Designed minibinder variants against a ComF family protein

The target is a ComF family protein from Chitinophagaceae.

Target sequence: MTKILSETFHNLMHLFFPHVCEGCGTDILDNDALLCAICHTKLPETNFIEKENNLVEQKFYGQLKVDAAGAAFYFTKEGMLQHLIKQLKYHNNKQIGFYLGRQLGNFLAQTNRFNDVDVIIPLPLNPRKEKKRGYNQAAVIAEGVNSIWQKPVNTKAVERKIFTETQTHKDRINRWQSMRNVFEVTNADELSGKNILLIDDIITTGATLEACGEKILCVPNTKLFIATVAFTI

Starting binder sequence: SIEALARALKRAVEAVEREGTEESFRALSDAPSRLYNALYEQRKEGLGEEPVEEDEEETQFALDFLMLRLVDNV

Computed backbone of the complex, before any changes:
């Protein structure tokens, strides 16, 4: 009776909250699938995760010592990936982050370039934004990666300080100079001697990943790897 | 160009650090805003949308880091 009642309740919930493809809105998809097969095959793969000297790595040349870097998908104007990232960031659709993380995890598991990674660190989000959103999207992606690739995730060893915005140009320049230390390694013992994968949702210029990566590399005997779900040209 | 704006900002910051006069601070008044606005428009075009209001702080944060990197590299 309890088992039958639970199955009946599950079926009723499905009728009121239909499961649809997040790409195209079709209700013709497998249970628990985020995307239908057609939309899944349309995800615009970069192949950068498996490729040396890719466009993500080039963003860090001369700026940051990165042992390997890549991104899973191209981010294009009005494309499906833009829509999915909007849903993840602004519409409380945490499930998209986990799905995209599993895809990134599949790419990471199928190459030797990241095999030496010991720990995953998601890029810290503004603490006020994380509280308002209820999660860090990079951490949700990292959980998805862990579900496939099984490298441990550390969400606590690196933190992001809160700064208040200033209204004058002089105050902006002073805040600017202090931003060199906005990312802080709060537990160096967990990172010392380790090969660290820094994960985020999208890379544009790489400036925030560089800022965080510089602090990680200040910890003795570390190596830095970088991966994102999305890449913008 | 973005590089020219970054070089102008770097020179203005260096003048303030060297001299610290009211005149050097006035010379610095517009350079940060010019670079910021140029980067803001470039980011908007690259992402294909304007930032939502609730993310204005994160946009400013990301662009402030980019400005810092650009000034350091020129």

All structures here are computed models of the binder with its target, and all binding outcomes are predictions drawn from them, not measurements.

(1) P32I/R69E. In the starting binder, P32 on helix 2 grazes target R172, while R69 on helix 4 forms a salt bridge with target E210 and a hydrogen bond to the T205 backbone. The design is about level by the score, so the starting sequence remains the incumbent. I32 packs against target W176, whereas E69 loses the arginine's bonds and puts a negative charge near E210. A gain at one site may offset a loss at the other.

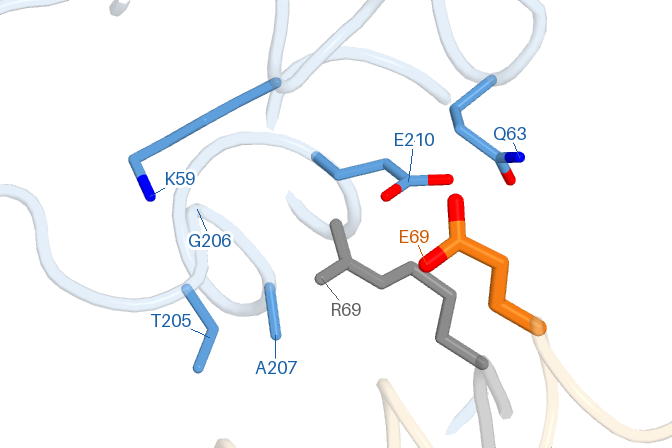
R69E near target T205 and E210, with the old side chain in gray, the new one in orange and target residues in blue. The close-ups each come from a single predicted structure, whose polar contacts are dashed; a bond that most other predictions lack is treated as absent in the text.

(2) S33D/F65L. S33 on helix 2 has no lasting target contact, and F65 on helix 4 lies against target M179, V182, F183 and A211. This design is expected to be a much stronger binder and becomes the incumbent. D33 forms a salt bridge with target R172, and L65 sits against M179, T208 and A211. The added charge pair, an easier fit for the smaller leucine, or both could be responsible.

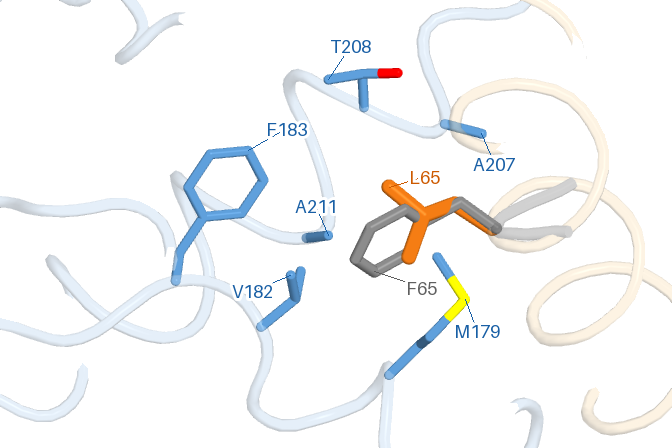
F65L among target M179, V182, F183, T208 and A211.

(3) E17Y/R69I. E17 on helix 1 only brushes target Q177. In the incumbent, R69 pairs with target E210, hydrogen-bonds to the backbone of T205 and G206, and contacts target Q63 and A207. By the score, the design is far inferior, and it is dropped. The model cannot place this binder reliably, so its contacts are unknown. Isoleucine can make none of the arginine's side-chain bonds, a plausible cost, although Y17 may also contribute.

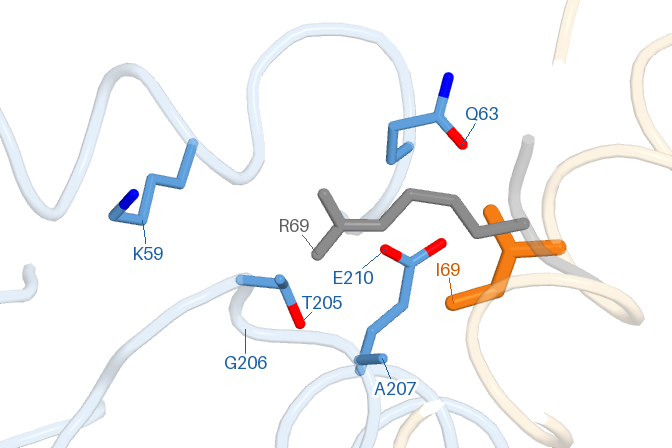
R69I with target Q63, T205, G206, A207 and E210.

(4) P32Y. The incumbent's P32, on helix 2, rests against target I173. The design is superior by the score, and the swap is carried forward. Y32 keeps that contact and also reaches target R172 and W176, while binder S29 gains hydrogen bonds to target H169 and R172. The ring probably helps by covering more of this surface, and removing a proline may also suit the helix.

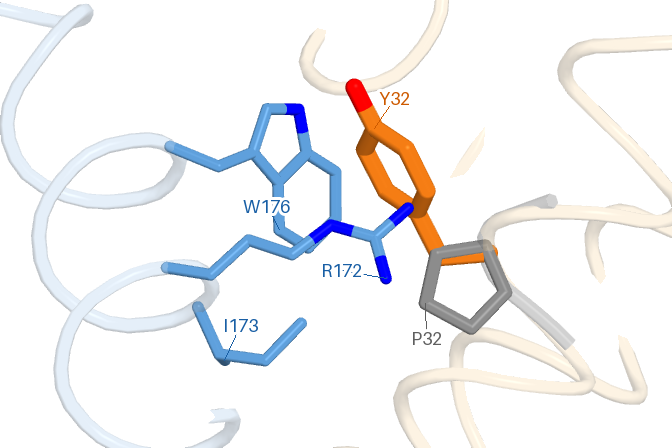
P32Y beside target R172, I173 and W176.

(5) D55Q/A62N. D55, in the loop before helix 4, forms a salt bridge with target K129, and A62 on that helix lightly touches target T208. A much weaker binder is expected, and the incumbent stands. Q55 has no stable partner, N62 hydrogen-bonds to T208, and binder helix 3 rearranges its contacts with target Y90. Losing the charge pair or crowding a polar amide into the interface could each explain the decline.

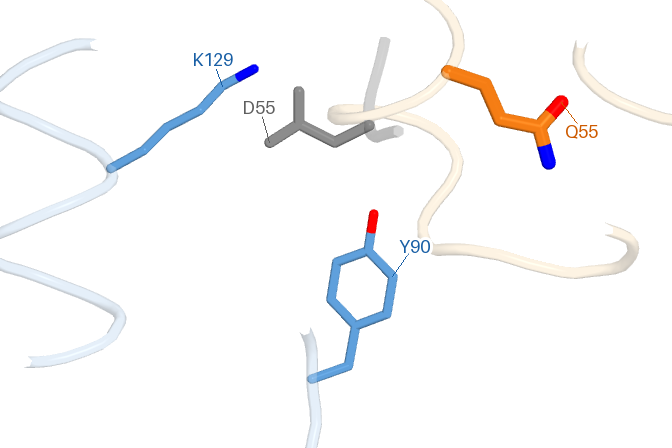
D55Q with target Y90 and K129.

(6) G46M/P51M. G46, near the end of helix 2, skims target K77 and T232, while P51 on helix 3 makes no persistent contact. The design is expected to be a stronger binder and replaces the incumbent. M46 meets target T204. M51 lies against target F75, Q82 and K86 and makes a backbone hydrogen bond with Y90, although binder V52 loses its contact with that tyrosine. The flexible, nonpolar methionines likely fill space that the short residues leave open, but their separate contributions are unresolved.

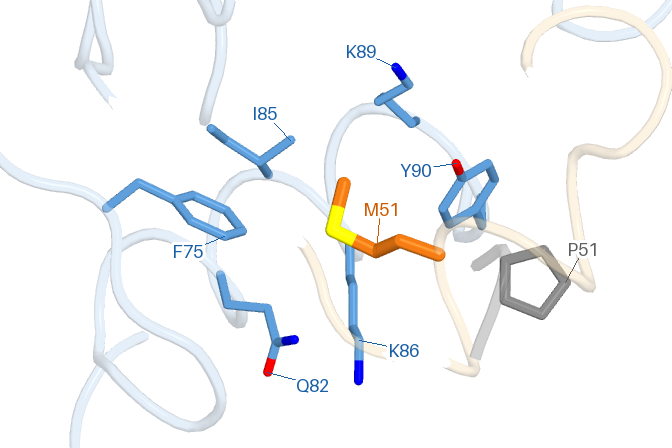
P51M among target F75, Q82, K86 and Y90.

(7) E22A/N73T. E22 on helix 2 forms a salt bridge with target K170, and N73 at the end of helix 4 hydrogen-bonds to target Q63. Predicted binding is essentially unchanged, and neither swap is kept. A22 loses hold of the target, and T73 only just reaches Q63. Both polar contacts appear dispensable, perhaps because water readily replaces them.

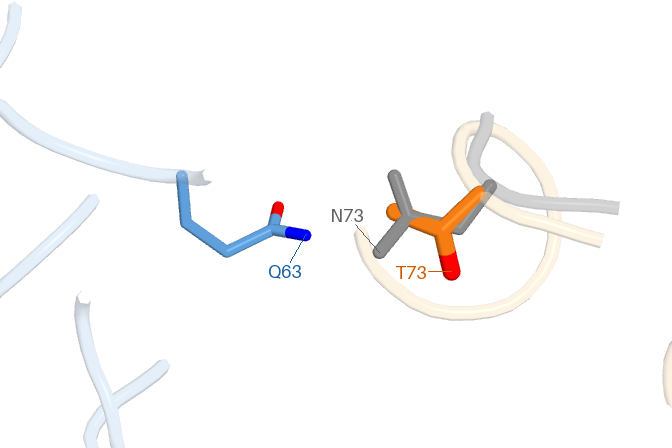
N73T next to target Q63.

(8) F61V/L68Q. Both positions lie on helix 4, where F61 contacts target R160, M179, V182 and F183, and L68 contacts target W176, M179 and R180. The design is far inferior to the incumbent by the score. V61 gives up the ring's partners and packs only against target T208. Q68 stays on W176 and M179 and hydrogen-bonds to the R180 backbone. Reduced hydrophobic burial is the likely cost, though it cannot be assigned to either swap alone.

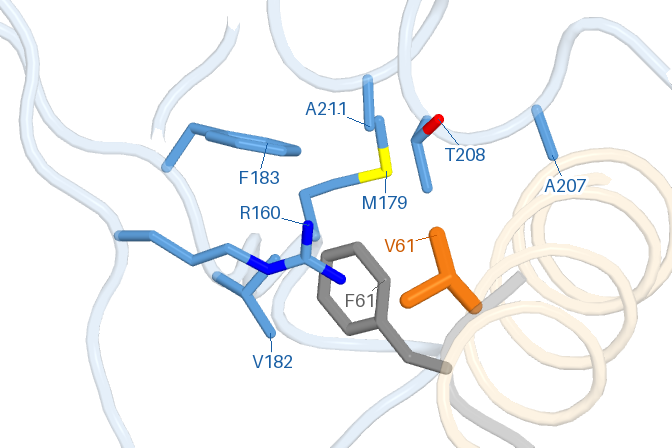
F61V with target R160, M179, V182, F183 and T208.

(9) D64G/L66F. On helix 4, D64 lies against target W176 and M179, with a backbone hydrogen bond to the former, and L66 rests on target T205 and A207. The result is expected to be a much weaker binder and is set aside. G64 scarcely reaches W176, and F66 finds no steady contact. Glycine removes packing and may loosen the helix, while the phenyl ring may be too bulky for the leucine's site.

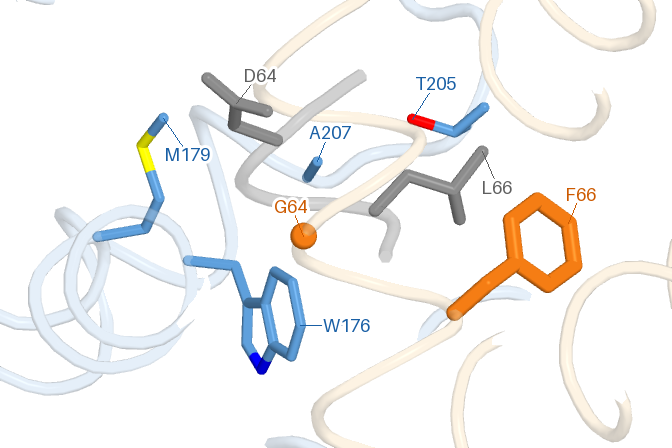
D64G and L66F with target W176, M179, T205 and A207.

(10) S29N/F61L. S29 on helix 2 touches and hydrogen-bonds to target H169, and F61 on helix 4 covers target R160, M179, V182 and F183. By the score, the design is comparable to the incumbent, which is retained. N29 stays against H169 and hydrogen-bonds to target R172, while L61 keeps R160 and V182. Leucine seems to preserve more of the ring's role than valine does in design 8, although new helix 2 contacts could mask a loss.

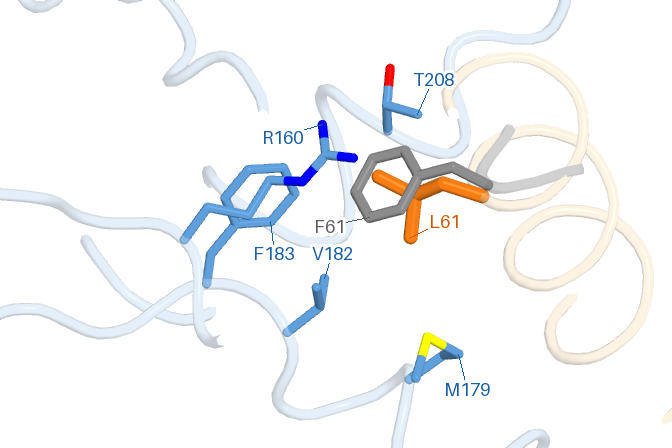
F61L among target R160, M179, V182 and F183.

(11) L65P/N73R. L65, midway along helix 4, sits against target M179, V182, T208 and A211, and N73 hydrogen-bonds to target Q63. This pair gives a design that is far inferior by the score, and it is not adopted. Neither new residue holds a target contact, and binder E58 loses target K129 and R160. Proline probably distorts the helix as well as vacating a hydrophobic site. The tolerated swap at position 73 in design 7 also points toward the proline, without clearing the arginine.

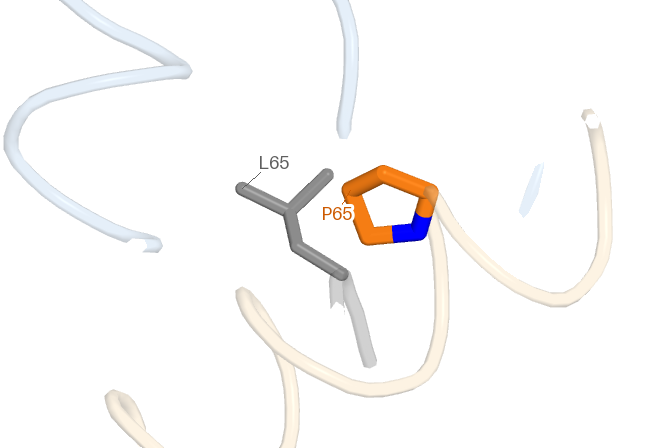
L65P, with the old binder laid onto the new pose and no target residue near enough to draw.

(12) E58G. Early in helix 4, E58 lies along target K129 and forms a salt bridge with target R160. The single swap is expected to yield a much weaker binder, so the incumbent stays. G58 retains only a glancing contact with K129, and binder helix 2 shifts its contacts around target H169, K170 and I173. The cost may come from removing the side chain's interactions, from the flexibility of glycine in a helix, or from both.

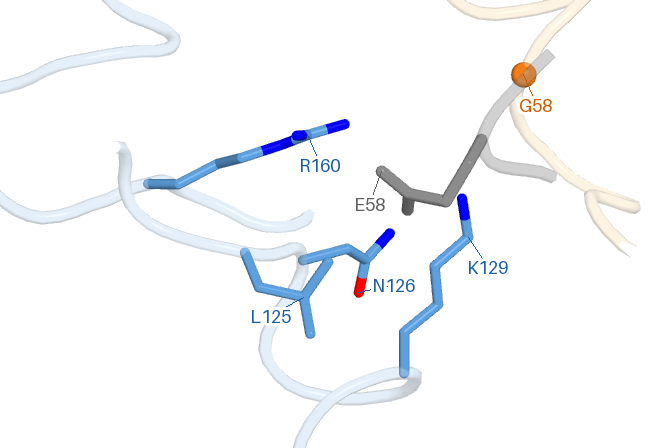
E58G near target N126, K129 and R160.

(13) G48Y. G48, in the loop between helices 2 and 3, makes marginal contact with target K77 and Q82. The design is inferior by the score and is discarded. Y48 packs against K77, but binder M46 loses target T204, and binder L47 loses target F75 and its backbone hydrogen bond with Q82. Glycine may allow a turn that seats these neighbors and that tyrosine cannot easily adopt.

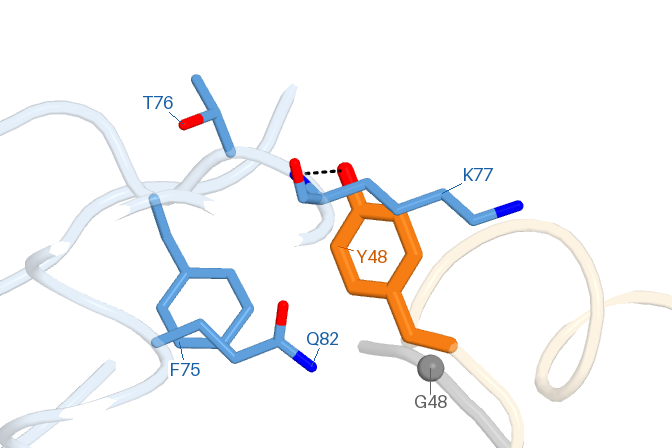
G48Y beside target F75, K77 and Q82.

(14) Y32L. The incumbent's Y32, on helix 2, lies against target I173 and W176. A binder of similar strength is expected, and the tyrosine is kept. L32 contacts target R172 and W176. Together with design 4, this suggests that the position needs a sizable hydrophobic side chain reaching W176, and that it need not be aromatic.

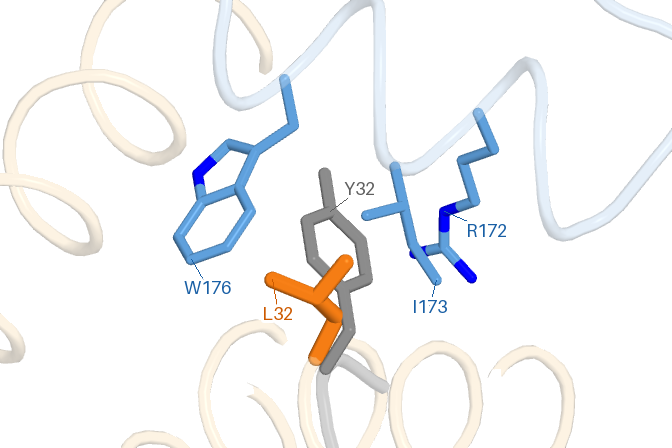
Y32L with target R172, I173 and W176.

(15) L68W. L68 on helix 4 nestles against target W176, M179 and R180. By the score, this design is far inferior, leaving the incumbent in place. W68 still contacts M179 and R180 but no longer W176, which also loses binder L9 and V13 on helix 1. The indole is probably too large for the site and shifts the binder away from the target tryptophan.

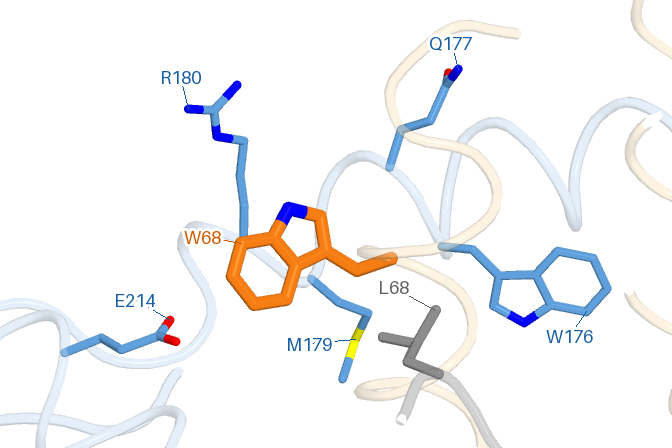
L68W near target W176, M179 and R180, with the old binder laid onto the new pose.

(16) S29L/E58Y. S29 on helix 2 hydrogen-bonds to target H169, while E58 on helix 4 contacts target K129 and pairs with R160. The design roughly ties with the incumbent by the score and is not carried forward. L29 spreads over target H169, R172 and I173, whereas Y58 only brushes K129, R160, D200 and T208. Binder D55 and E57 gain salt bridges with target K89 and K129, respectively. These gains may compensate for the lost R160 pairing, or tyrosine may support the helix better than glycine does in design 12.

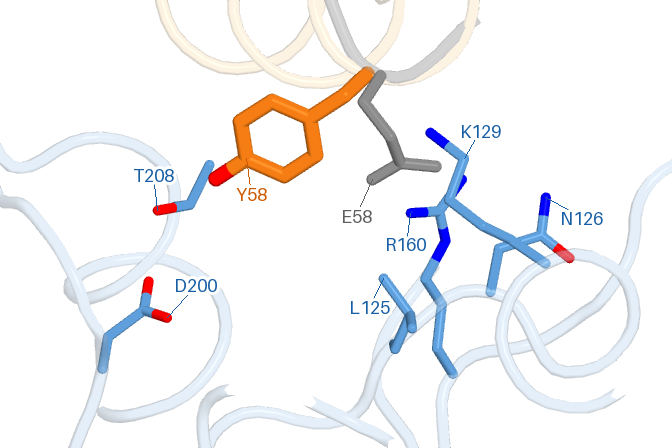
E58Y with target K129, R160, D200 and T208.

(17) E57F/L68K. On helix 4, E57 hydrogen-bonds to target N126, and L68 packs against target W176, M179 and R180. The design is expected to be a much weaker binder, and both swaps are dropped. F57 touches target E165 instead. K68 keeps M179 and R180 and gains a salt bridge with target E214, but leaves W176. Although F57 may share responsibility, the declines with glutamine, tryptophan and lysine suggest that position 68 suits a nonpolar side chain of leucine's size.

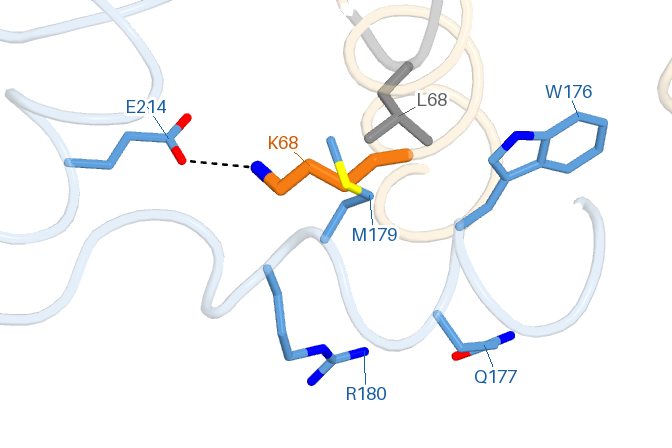
L68K among target W176, M179, R180 and E214.

The best design overall is design 6, which carries P32Y/S33D/G46M/P51M/F65L. It is expected to be a much stronger binder than the starting sequence, and its interface is modeled with confidence.

Final binder sequence: SIEALARALKRAVEAVEREGTEESFRALSDAYDRLYNALYEQRKEMLGEEMVEEDEEETQFALDLLMLRLVDNV

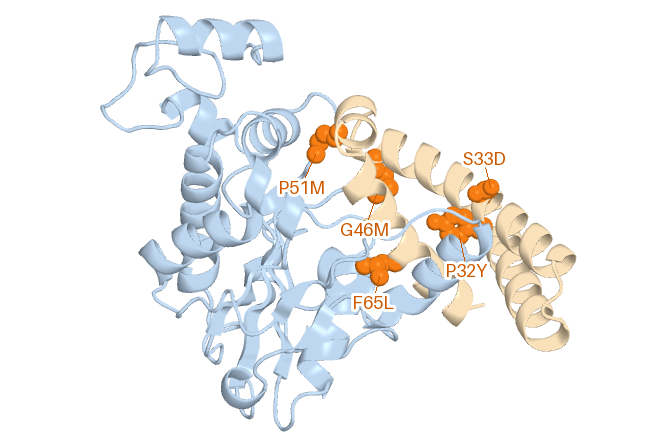
The final complex, with the target in pale blue, the binder in pale orange and the side chains that differ from the start as orange spheres.

The predictions favor a binder whose helix 4 lays hydrophobic side chains across target W176, M179, V182 and F183 and the stretch from T205 to A211. On the binder, this means phenylalanine or perhaps leucine at 61 and leucine at 65, 66 and 68, with D64 alongside. Only at 68 does a single swap test that preference. A sizable hydrophobic residue at binder position 32 adds cover on target W176, and methionines at 46 and 51, favored as a pair, extend the packing to target T204, F75 and K86.

Around this core, the favored design matches the target's charges, with binder D55 and E58 facing target K129 and R160, and binder R69 facing target E210. Aspartate at 33 is favored together with L65, although its salt bridge is not evident in the final model. Binder positions 22, 29 and 73 appear more permissive, and tyrosine at 58 is tolerated alongside L29. The predictions disfavor tryptophan at 68, glycine at 58 and tyrosine in place of the loop glycine at 48. On the less direct evidence of paired swaps, they also argue against glycine or proline elsewhere in helix 4, polar residues at 68, valine at 61, phenylalanine at 66, and removing the charge at 55 or 69.